The target is a dienelactone hydrolase domain-containing protein from Streptomyces.

Target sequence: MASHPLDGNGHDTAVVVAHEIYGVNEHINGVAEMLSPYRCDVFTPSFLPPGVVYAREDEPRAYREFTRAPGVAGMGNALAQYTDGLRERYRRVLCIGFSVGATSTWLASETGAVDGAVCFYGSRIRDYLDIQPTAPCLVIFAEQEPSFSVPAVAERLAGRKGVVTEVHPCRHGFCDPGSPHYSAGHSRKAWTSATQFLGLPR

Starting minibinder sequence: MSELEKKKEEFKEALKEYAKEHPDVKFNPDDIDFFIDENKNSVLLQIRDIGAVPIKTVEELEEVLKRLDKILEDDDDDE

In silico complex, binder last:
């Protein structure tokens, strides 16, 4: 029996989308919709308490509650377990994360649970620079981050086996159409890089 | 009041003072908040629509505020 059995749809690639502090909201659902033309099964698990999704205007509360539980490290562990579970059903398991979900994706990338990863503006990746991904990992930064030097972090990642970095002259959240920082042009460029990097089948 | 709570209040006062001393800042002080990360035993500075960062000193807070203000002042359209 093959180690990665196919089911239902016949696709052998799974893509897991790791949400932001808000949970599985319109942004994350929109990512899943955008990926639908590709020959992959897209999963949007929630790592927040059951039924919880925060509106953007609730951001301060959403951030406090996320930090309390699961936190970035907790979400990274849960994401690794989730993706590992998919490996019995899929030959390739890929992960794409945004903001805190990007940092959680970065953490999961060292566990062997994912076959490729894309991290969109995971500013807290700077706190975990000592990990080594076990699969190809694209880290996309928004350059205009007030809390740290993006060039300095990108330099620390330079030469890391399997890691590619990209820096866009944008603010945090530039790929989210619901964000005031959305940049359609740079979002398109970043997504072109991401889908090409992951080798998503059409 | 715990040491972290005292630090959090110190940062809140520093933000208010900074905004009074620089009335032409581009950021809205109401977009900035502080909370305690009990797991890391730290105070986090949260900026609306951007995220949160641990801070330890008023100097770090002011560096973040200056960088934020520059970003908002230098805002350009790209392709």
């Amino acid at each position: 029996m093959a180690s990665h059995p196919l089911d239902g749809n016949g696709h052998d690639t799974a893509v897991v989308v790791a949400h932001e502090i808000y949970g599985v909201n319109e942004h994350i659902n929109g990512v899943a919709e955008m990926l639908s033309p590709y020959r992959c099964d897209v999963f949007t698990p929630s790592f927040l308490p059951p039924g919880v999704v925060y509106a953007r205007e609730d951001e301060p509360r959403a951030y406090r509650e996320f930090t309390r539980a699961p936190g970035v490290a907790g979400m990274g562990n849960a994401l690794a377990q989730y993706t590992d579970g998919l490996r019995e059903r899929y030959r390739r398991v890929l992960c794409i994360g945004f903001s805190v979900g990007a940092t959680s994706t970065w953490l999961a990338s060292e566990t062997g649970a994912v076959d490729g990863a894309v991290c969109f503006y995971g500013s807290r990746i700077r706190d975990y620079l000592d990990i080594q991904p076990t699969a190809p990992c694209l880290v996309i930064f928004a350059e205009q981050e007030p809390s740290f030097s993006v060039p300095a972090v990108a330099e620390r990642l330079a030469g890391r086996k399997g890691v590619v970095t990209e820096v866009h002259p944008c603010r945090h959240g530039f790929c989210d159409p619901g964000s005031p920082h959305y940049s359609a042009g740079h979002s398109r460029k970043a997504w072109t890089s991401a889908t090409q990097f992951l080798g998503l089948p059409r | 009041m715990s040491e972290l709570e005292k630090k959090k209040e110190e940062f809140k006062e520093a933000l208010k003072e900074y905004a009074k001393e620089h009335p032409d800042v581009k950021f809205n002080p109401d977009d900035i908040d502080f909370f305690i990360d009990e797991n890391k035993n730290s105070v986090l500075l949260q900026i609306r629509d951007i995220g949160a960062v641990p801070i330890k000193t008023v100097e770090e807070l002011e560096e973040v505020l200056k960088r934020l203000d520059k970003i908002l002042e230098d805002d350009d359209d790209d392709e």

All structures and binding outcomes described here come from computation, and none has been measured.

## Design 1: A52M

A52M, in the binder's third strand, is predicted to leave binding about the same. A52 lies against the target's Y63 and forms a backbone hydrogen bond with it. Methionine reaches further, touching E59 and P60 as well, but the hydrogen bond disappears and the binder shifts position.

In the new arrangement, binder F35 leaves the target's Y63, R64 and T67 for P60, while binder N39 meets R68 and binder L44 meets Y63. The gains and losses appear to cancel. The starting sequence remains the parent, the best design so far and the one to which the next substitution is applied.

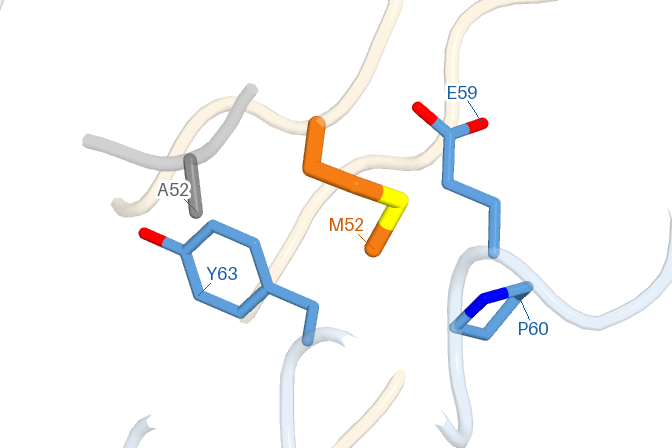
A52M is shown beside target E59, P60 and Y63, with the old side chain in gray, the new one in orange and target residues in blue. These views use one predicted model apiece and draw its polar contacts as dashes; the discussion ignores those that don't recur across predictions.

## Design 2: K7L

K7L is predicted to strengthen binding. The position lies in the binder's first helix, where neither lysine nor leucine makes lasting contact with the target, so the contacts do not explain the gain. Leucine may help stabilize the binder's own fold, though this is conjecture. The design becomes the parent.

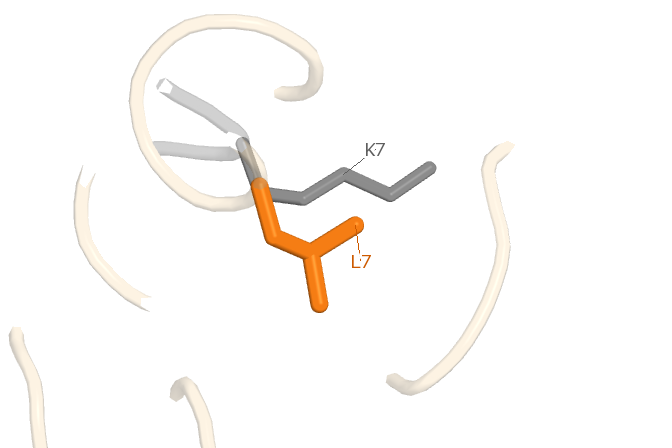
K7L is shown alone, with no target residue near enough to be drawn.

## Design 3: Q46L + D75E

With Q46L + D75E, the binder is predicted to bind more tightly. In its second strand, Q46 touches the target's Y63, whereas L46 lies against both Y63 and P60. The rings of tyrosine and proline offer nonpolar surface that plausibly suits leucine better than a polar amide.

At binder loop position 75, glutamate preserves the salt bridge that aspartate makes with target R171, although the accompanying packing contact is lost. The gain cannot be assigned to either substitution alone, and both are carried forward.

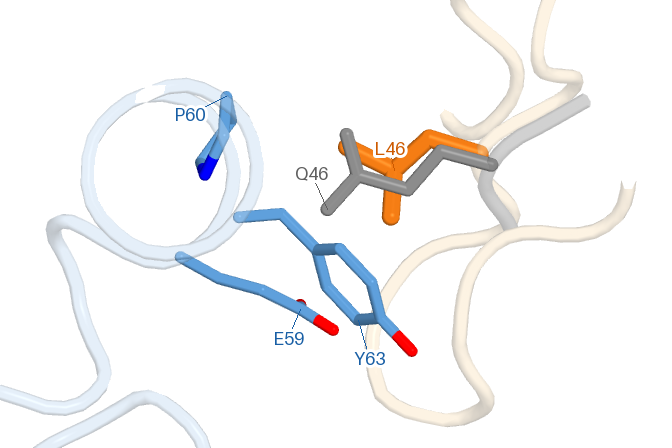
Q46L is shown with target E59, P60 and Y63.

## Design 4: I50K

I50K is predicted to weaken binding greatly. In the parent's third strand, I50 rests against target P146 and forms a backbone hydrogen bond with H172. With lysine there, the binder cannot be placed reliably on the target, so its new contacts are unknown. A likely difficulty is that a positive charge replaces a nonpolar group beside the proline and near the target's positively charged R171. The parent keeps I50.

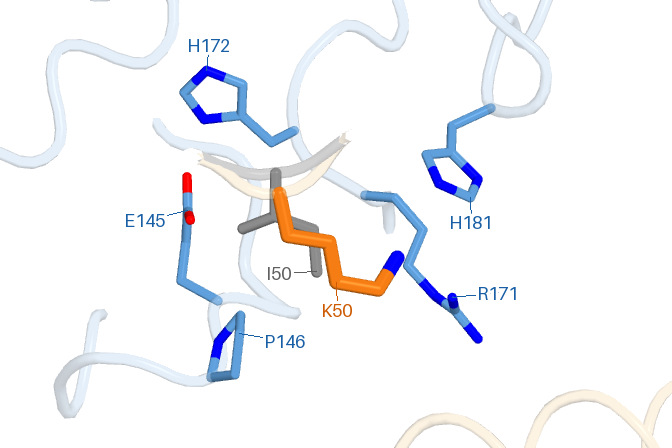
I50K is shown among target E145, P146, R171, H172 and H181.

## Design 5: R48H + V53E

Predicted binding is essentially unchanged by R48H + V53E. In this parent, the binder's loop residue R48 only grazes target E59, and histidine touches P60 instead. In the third strand, V53 contacts target S147. Glutamate retains that contact, reaches R124 and forms a salt bridge with R126.

An acid looks well matched to these arginines, yet the pair brings no net benefit. An exposed salt bridge may barely repay the cost of displacing water, or the two substitutions may offset each other. Neither is kept.

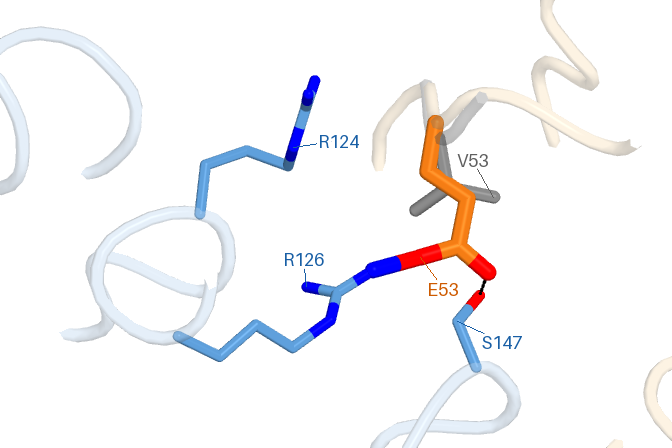
V53E is shown with target R124, R126 and S147.

## Design 6: F35V

The F35V design is predicted to bind more weakly. From the binder's first strand, F35 spreads across Y63, R64 and T67 on a target helix. Valine reaches only R64, and a new hydrogen bond between binder K40 and target Y128 does not make up the difference. Since both side chains are nonpolar, the loss probably reflects the reach and flat shape of the phenyl ring. F35 stays.

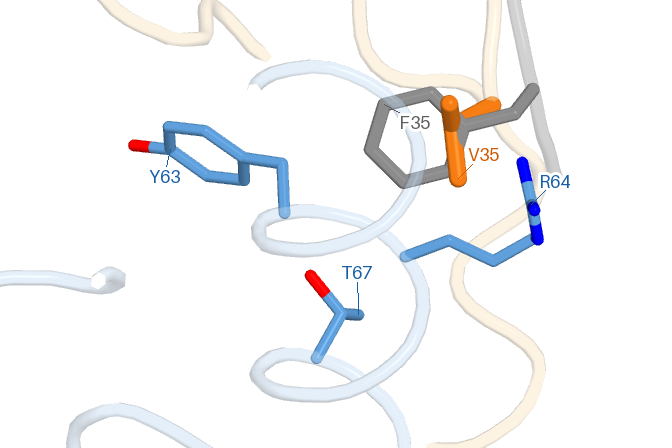
F35V is shown against target Y63, R64 and T67.

## Design 7: F35E + V53H

F35E + V53H is predicted to weaken binding severely. The parent's F35 covers target Y63, R64 and T67 and its V53 touches S147, but the substituted binder has no dependable modelled position to compare with them.

Glutamate might seem a good partner for R64, yet it removes the ring whose loss is already costly in F35V. That is a plausible cause, although the histidine may also contribute. Both substitutions are dropped.

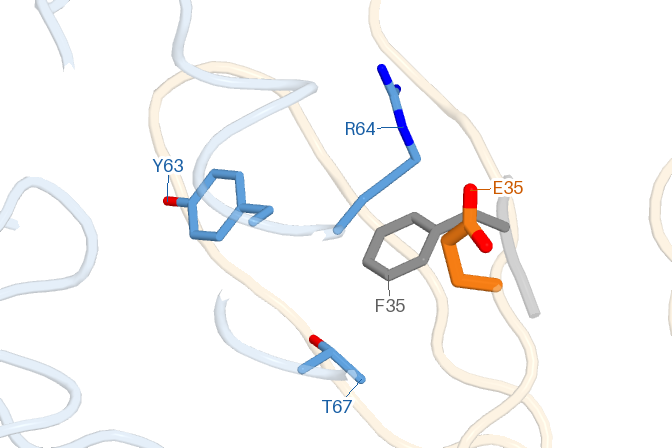
F35E is shown near target Y63, R64 and T67.

## Design 8: I71L

Weaker binding is predicted for I71L. In the binder's second helix, isoleucine and leucine both contact the target loop residues Q144, E145 and P146. The design even gains contacts elsewhere: binder L46 touches E59, and binder K40 and R48 form hydrogen bonds with Y128 and the backbone of E57, respectively.

These contacts do not account for the decline. The two isomers branch at different carbons, and isoleucine may simply fit the loop more closely. The parent retains I71.

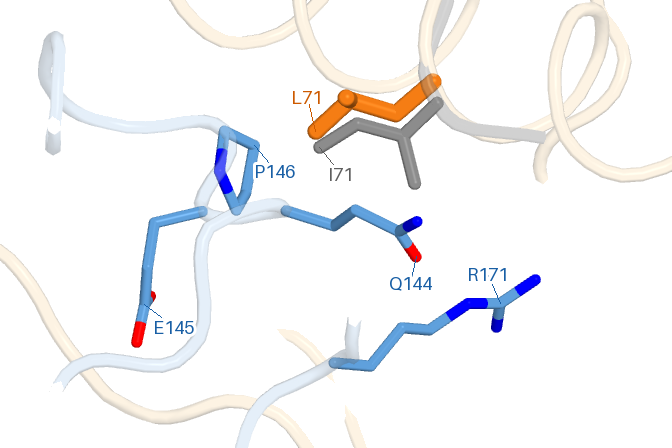
I71L is shown with target Q144, E145, P146 and R171.

## Design 9: I50F

I50F is predicted to strengthen binding greatly. Isoleucine contacts target P146 and makes a backbone hydrogen bond with H172. Phenylalanine gives up that bond but keeps P146 and extends to R171 and H181. Nearby, binder R48 now lies along target E57 and E59 and forms a hydrogen bond with the E57 backbone.

Proline, arginine and histidine all present surfaces against which an aromatic ring can settle. Phenylalanine probably fills a space between them that isoleucine only partly occupies, without the charge that lysine brings. This design is the new parent.

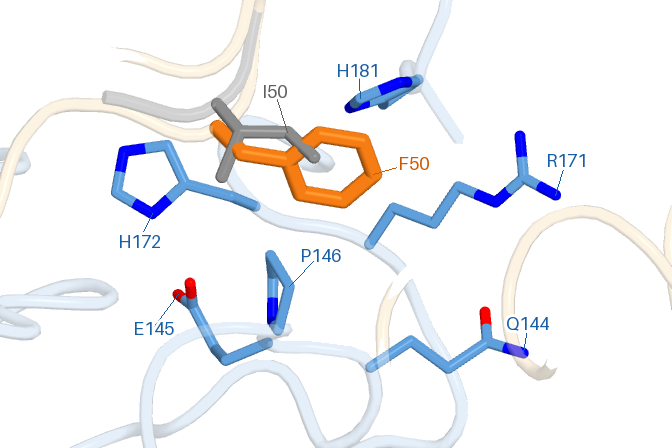
I50F is shown among target Q144, E145, P146, R171, H172 and H181.

## Design 10: L46R

With L46R, the binder is predicted to bind far more weakly. L46 covers the rings of target P60 and Y63, whereas the arginine design yields no trustworthy arrangement of the complex. Although the target's acidic E59 is close, the surface that position 46 actually touches is largely nonpolar and probably accommodates a long, charged side chain poorly. L46 is retained.

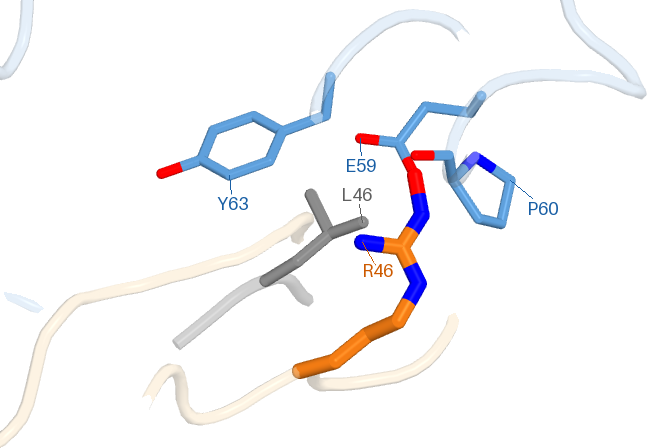
L46R is shown beside target E59, P60 and Y63.

## Design 11: A52M

Applied to the current parent, A52M is predicted to weaken binding. Methionine still touches target Y63, but it loses alanine's backbone hydrogen bond and gains no other partner.

The same bond is lost in design 1, where a shift of the binder supplies new contacts and the outcome is neutral. No such compensation appears here. Alanine's small size may be what lets the strand approach Y63 closely, and the parent keeps it.

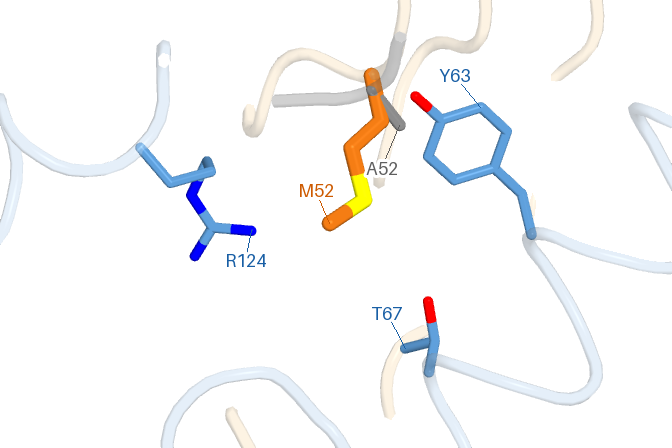
A52M is shown with target Y63, T67 and R124.

## Design 12: L44T + A52M

A large loss of binding is predicted for L44T + A52M. In the binder's second strand, L44 touches target T67, while the shorter, more polar threonine makes no lasting contact. M52 again meets Y63 without the backbone hydrogen bond. Binder R48 also loses its hold on E57 and E59, and binder K40 comes near the like charge of target R124.

The decline exceeds that for A52M alone on the same parent, which suggests that leucine at position 44 is useful, at least alongside M52. Neither substitution is adopted.

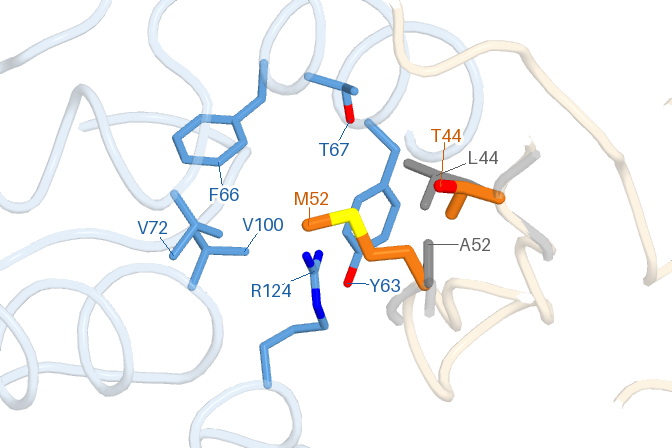
L44T + A52M is shown with target Y63, F66, T67, V72, V100 and R124.

## Design 13: L46R + A52M

The L46R + A52M design is predicted to bind much more weakly. Unlike leucine, R46 touches target P60 but not Y63. M52 trades alanine's backbone hydrogen bond for wider contact across E59, P60 and Y63, and the binder shifts.

As in design 1, binder F35 leaves Y63, R64 and T67. Binder N39, L44 and D49 gain contacts with target R68, Y63 and H181, respectively, but these evidently fall short. Each substitution is unfavorable alone on this parent, and combining them rescues neither. The parent is unchanged.

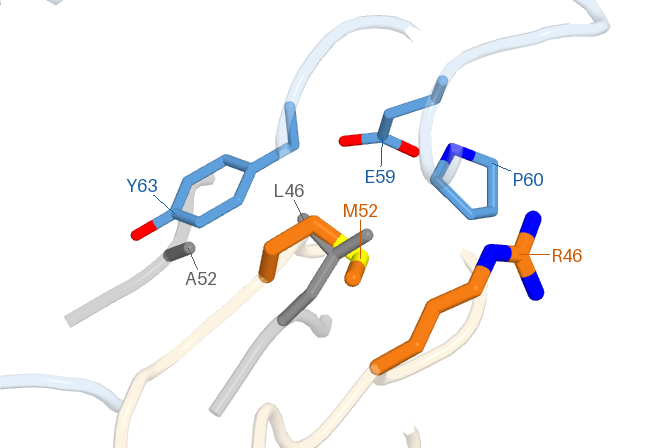
L46R + A52M is shown beside target E59, P60 and Y63.

## Design 14: F35Y

F35Y is predicted to weaken binding. Tyrosine preserves phenylalanine's contacts with target Y63 and R64 but loses T67, and binder R48 no longer lies against E57. The added hydroxyl gains no hydrogen bond to the target and may push the ring out of its best position. Taken with F35V, this suggests that the site favors the size and shape of an unmodified phenyl ring. F35 stays.

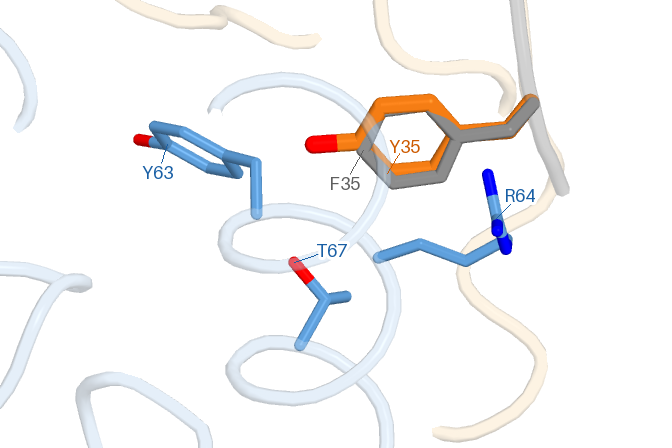
F35Y is shown against target Y63, R64 and T67.

## Design 15: F50L

F50L is predicted to weaken binding sharply. Leucine keeps contact with target P146 and H181 but does not reach R171 as phenylalanine does. The neighboring binder residues also lose contacts: D49 its backbone hydrogen bond with H181, and R48 its packing against E57.

Leucine and isoleucine both fall well short of phenylalanine, so nonpolar character alone seems insufficient. The ring probably both fills the site and steadies the adjoining loop. The parent retains F50.

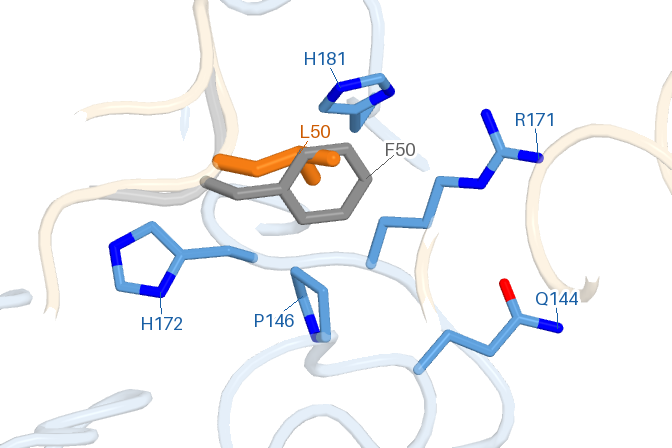
F50L is shown among target Q144, P146, R171, H172 and H181.

## The final design and the target's preferences

Design 9 is the best overall. It carries K7L + Q46L + I50F + D75E, has a confidently modelled interface and is predicted to bind far more tightly than the starting minibinder.

Final sequence: MSELEKLKEEFKEALKEYAKEHPDVKFNPDDIDFFIDENKNSVLLLIRDFGAVPIKTVEELEEVLKRLDKILEDEDDDE

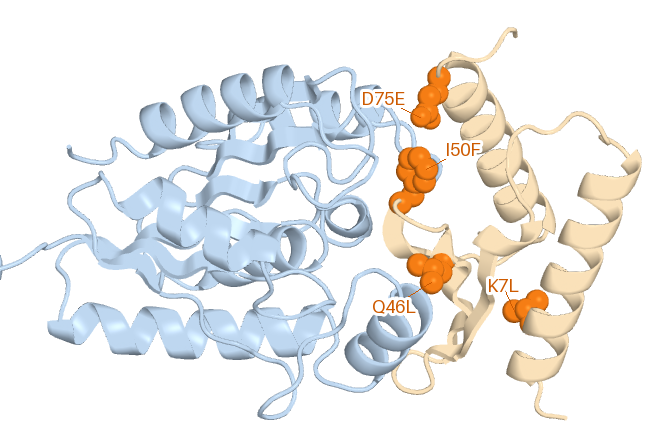
The whole final complex is shown with the target in pale blue, the binder in pale orange and the side chains that differ from the start as orange spheres.

The predictions favor close, largely nonpolar coverage of two target regions. Around P146, R171 and H181, the strongest preference is for phenylalanine at binder position 50, with isoleucine at 71 against the Q144–P146 loop. Binder I47, V64, R67 and L68 also surround P146, though their alternatives are untested. Along the target helix bearing P60, Y63, R64 and T67, the favored binder residues are phenylalanine at 35, leucine at 44 and 46, and a small alanine at 52 that preserves the backbone hydrogen bond to Y63.

Polar contacts accompany this packing, with binder R48 and E75 forming salt bridges to target E59 and R171, though neither is tested alone. Away from the interface, leucine is favored over lysine at binder position 7.

The predictions argue against positive charge at binder positions 46 and 50, aliphatic replacements for either phenylalanine, and added bulk at 52. Even the conservative F35Y and I71L are unfavorable, which suggests that shape matters to this target as much as chemical class.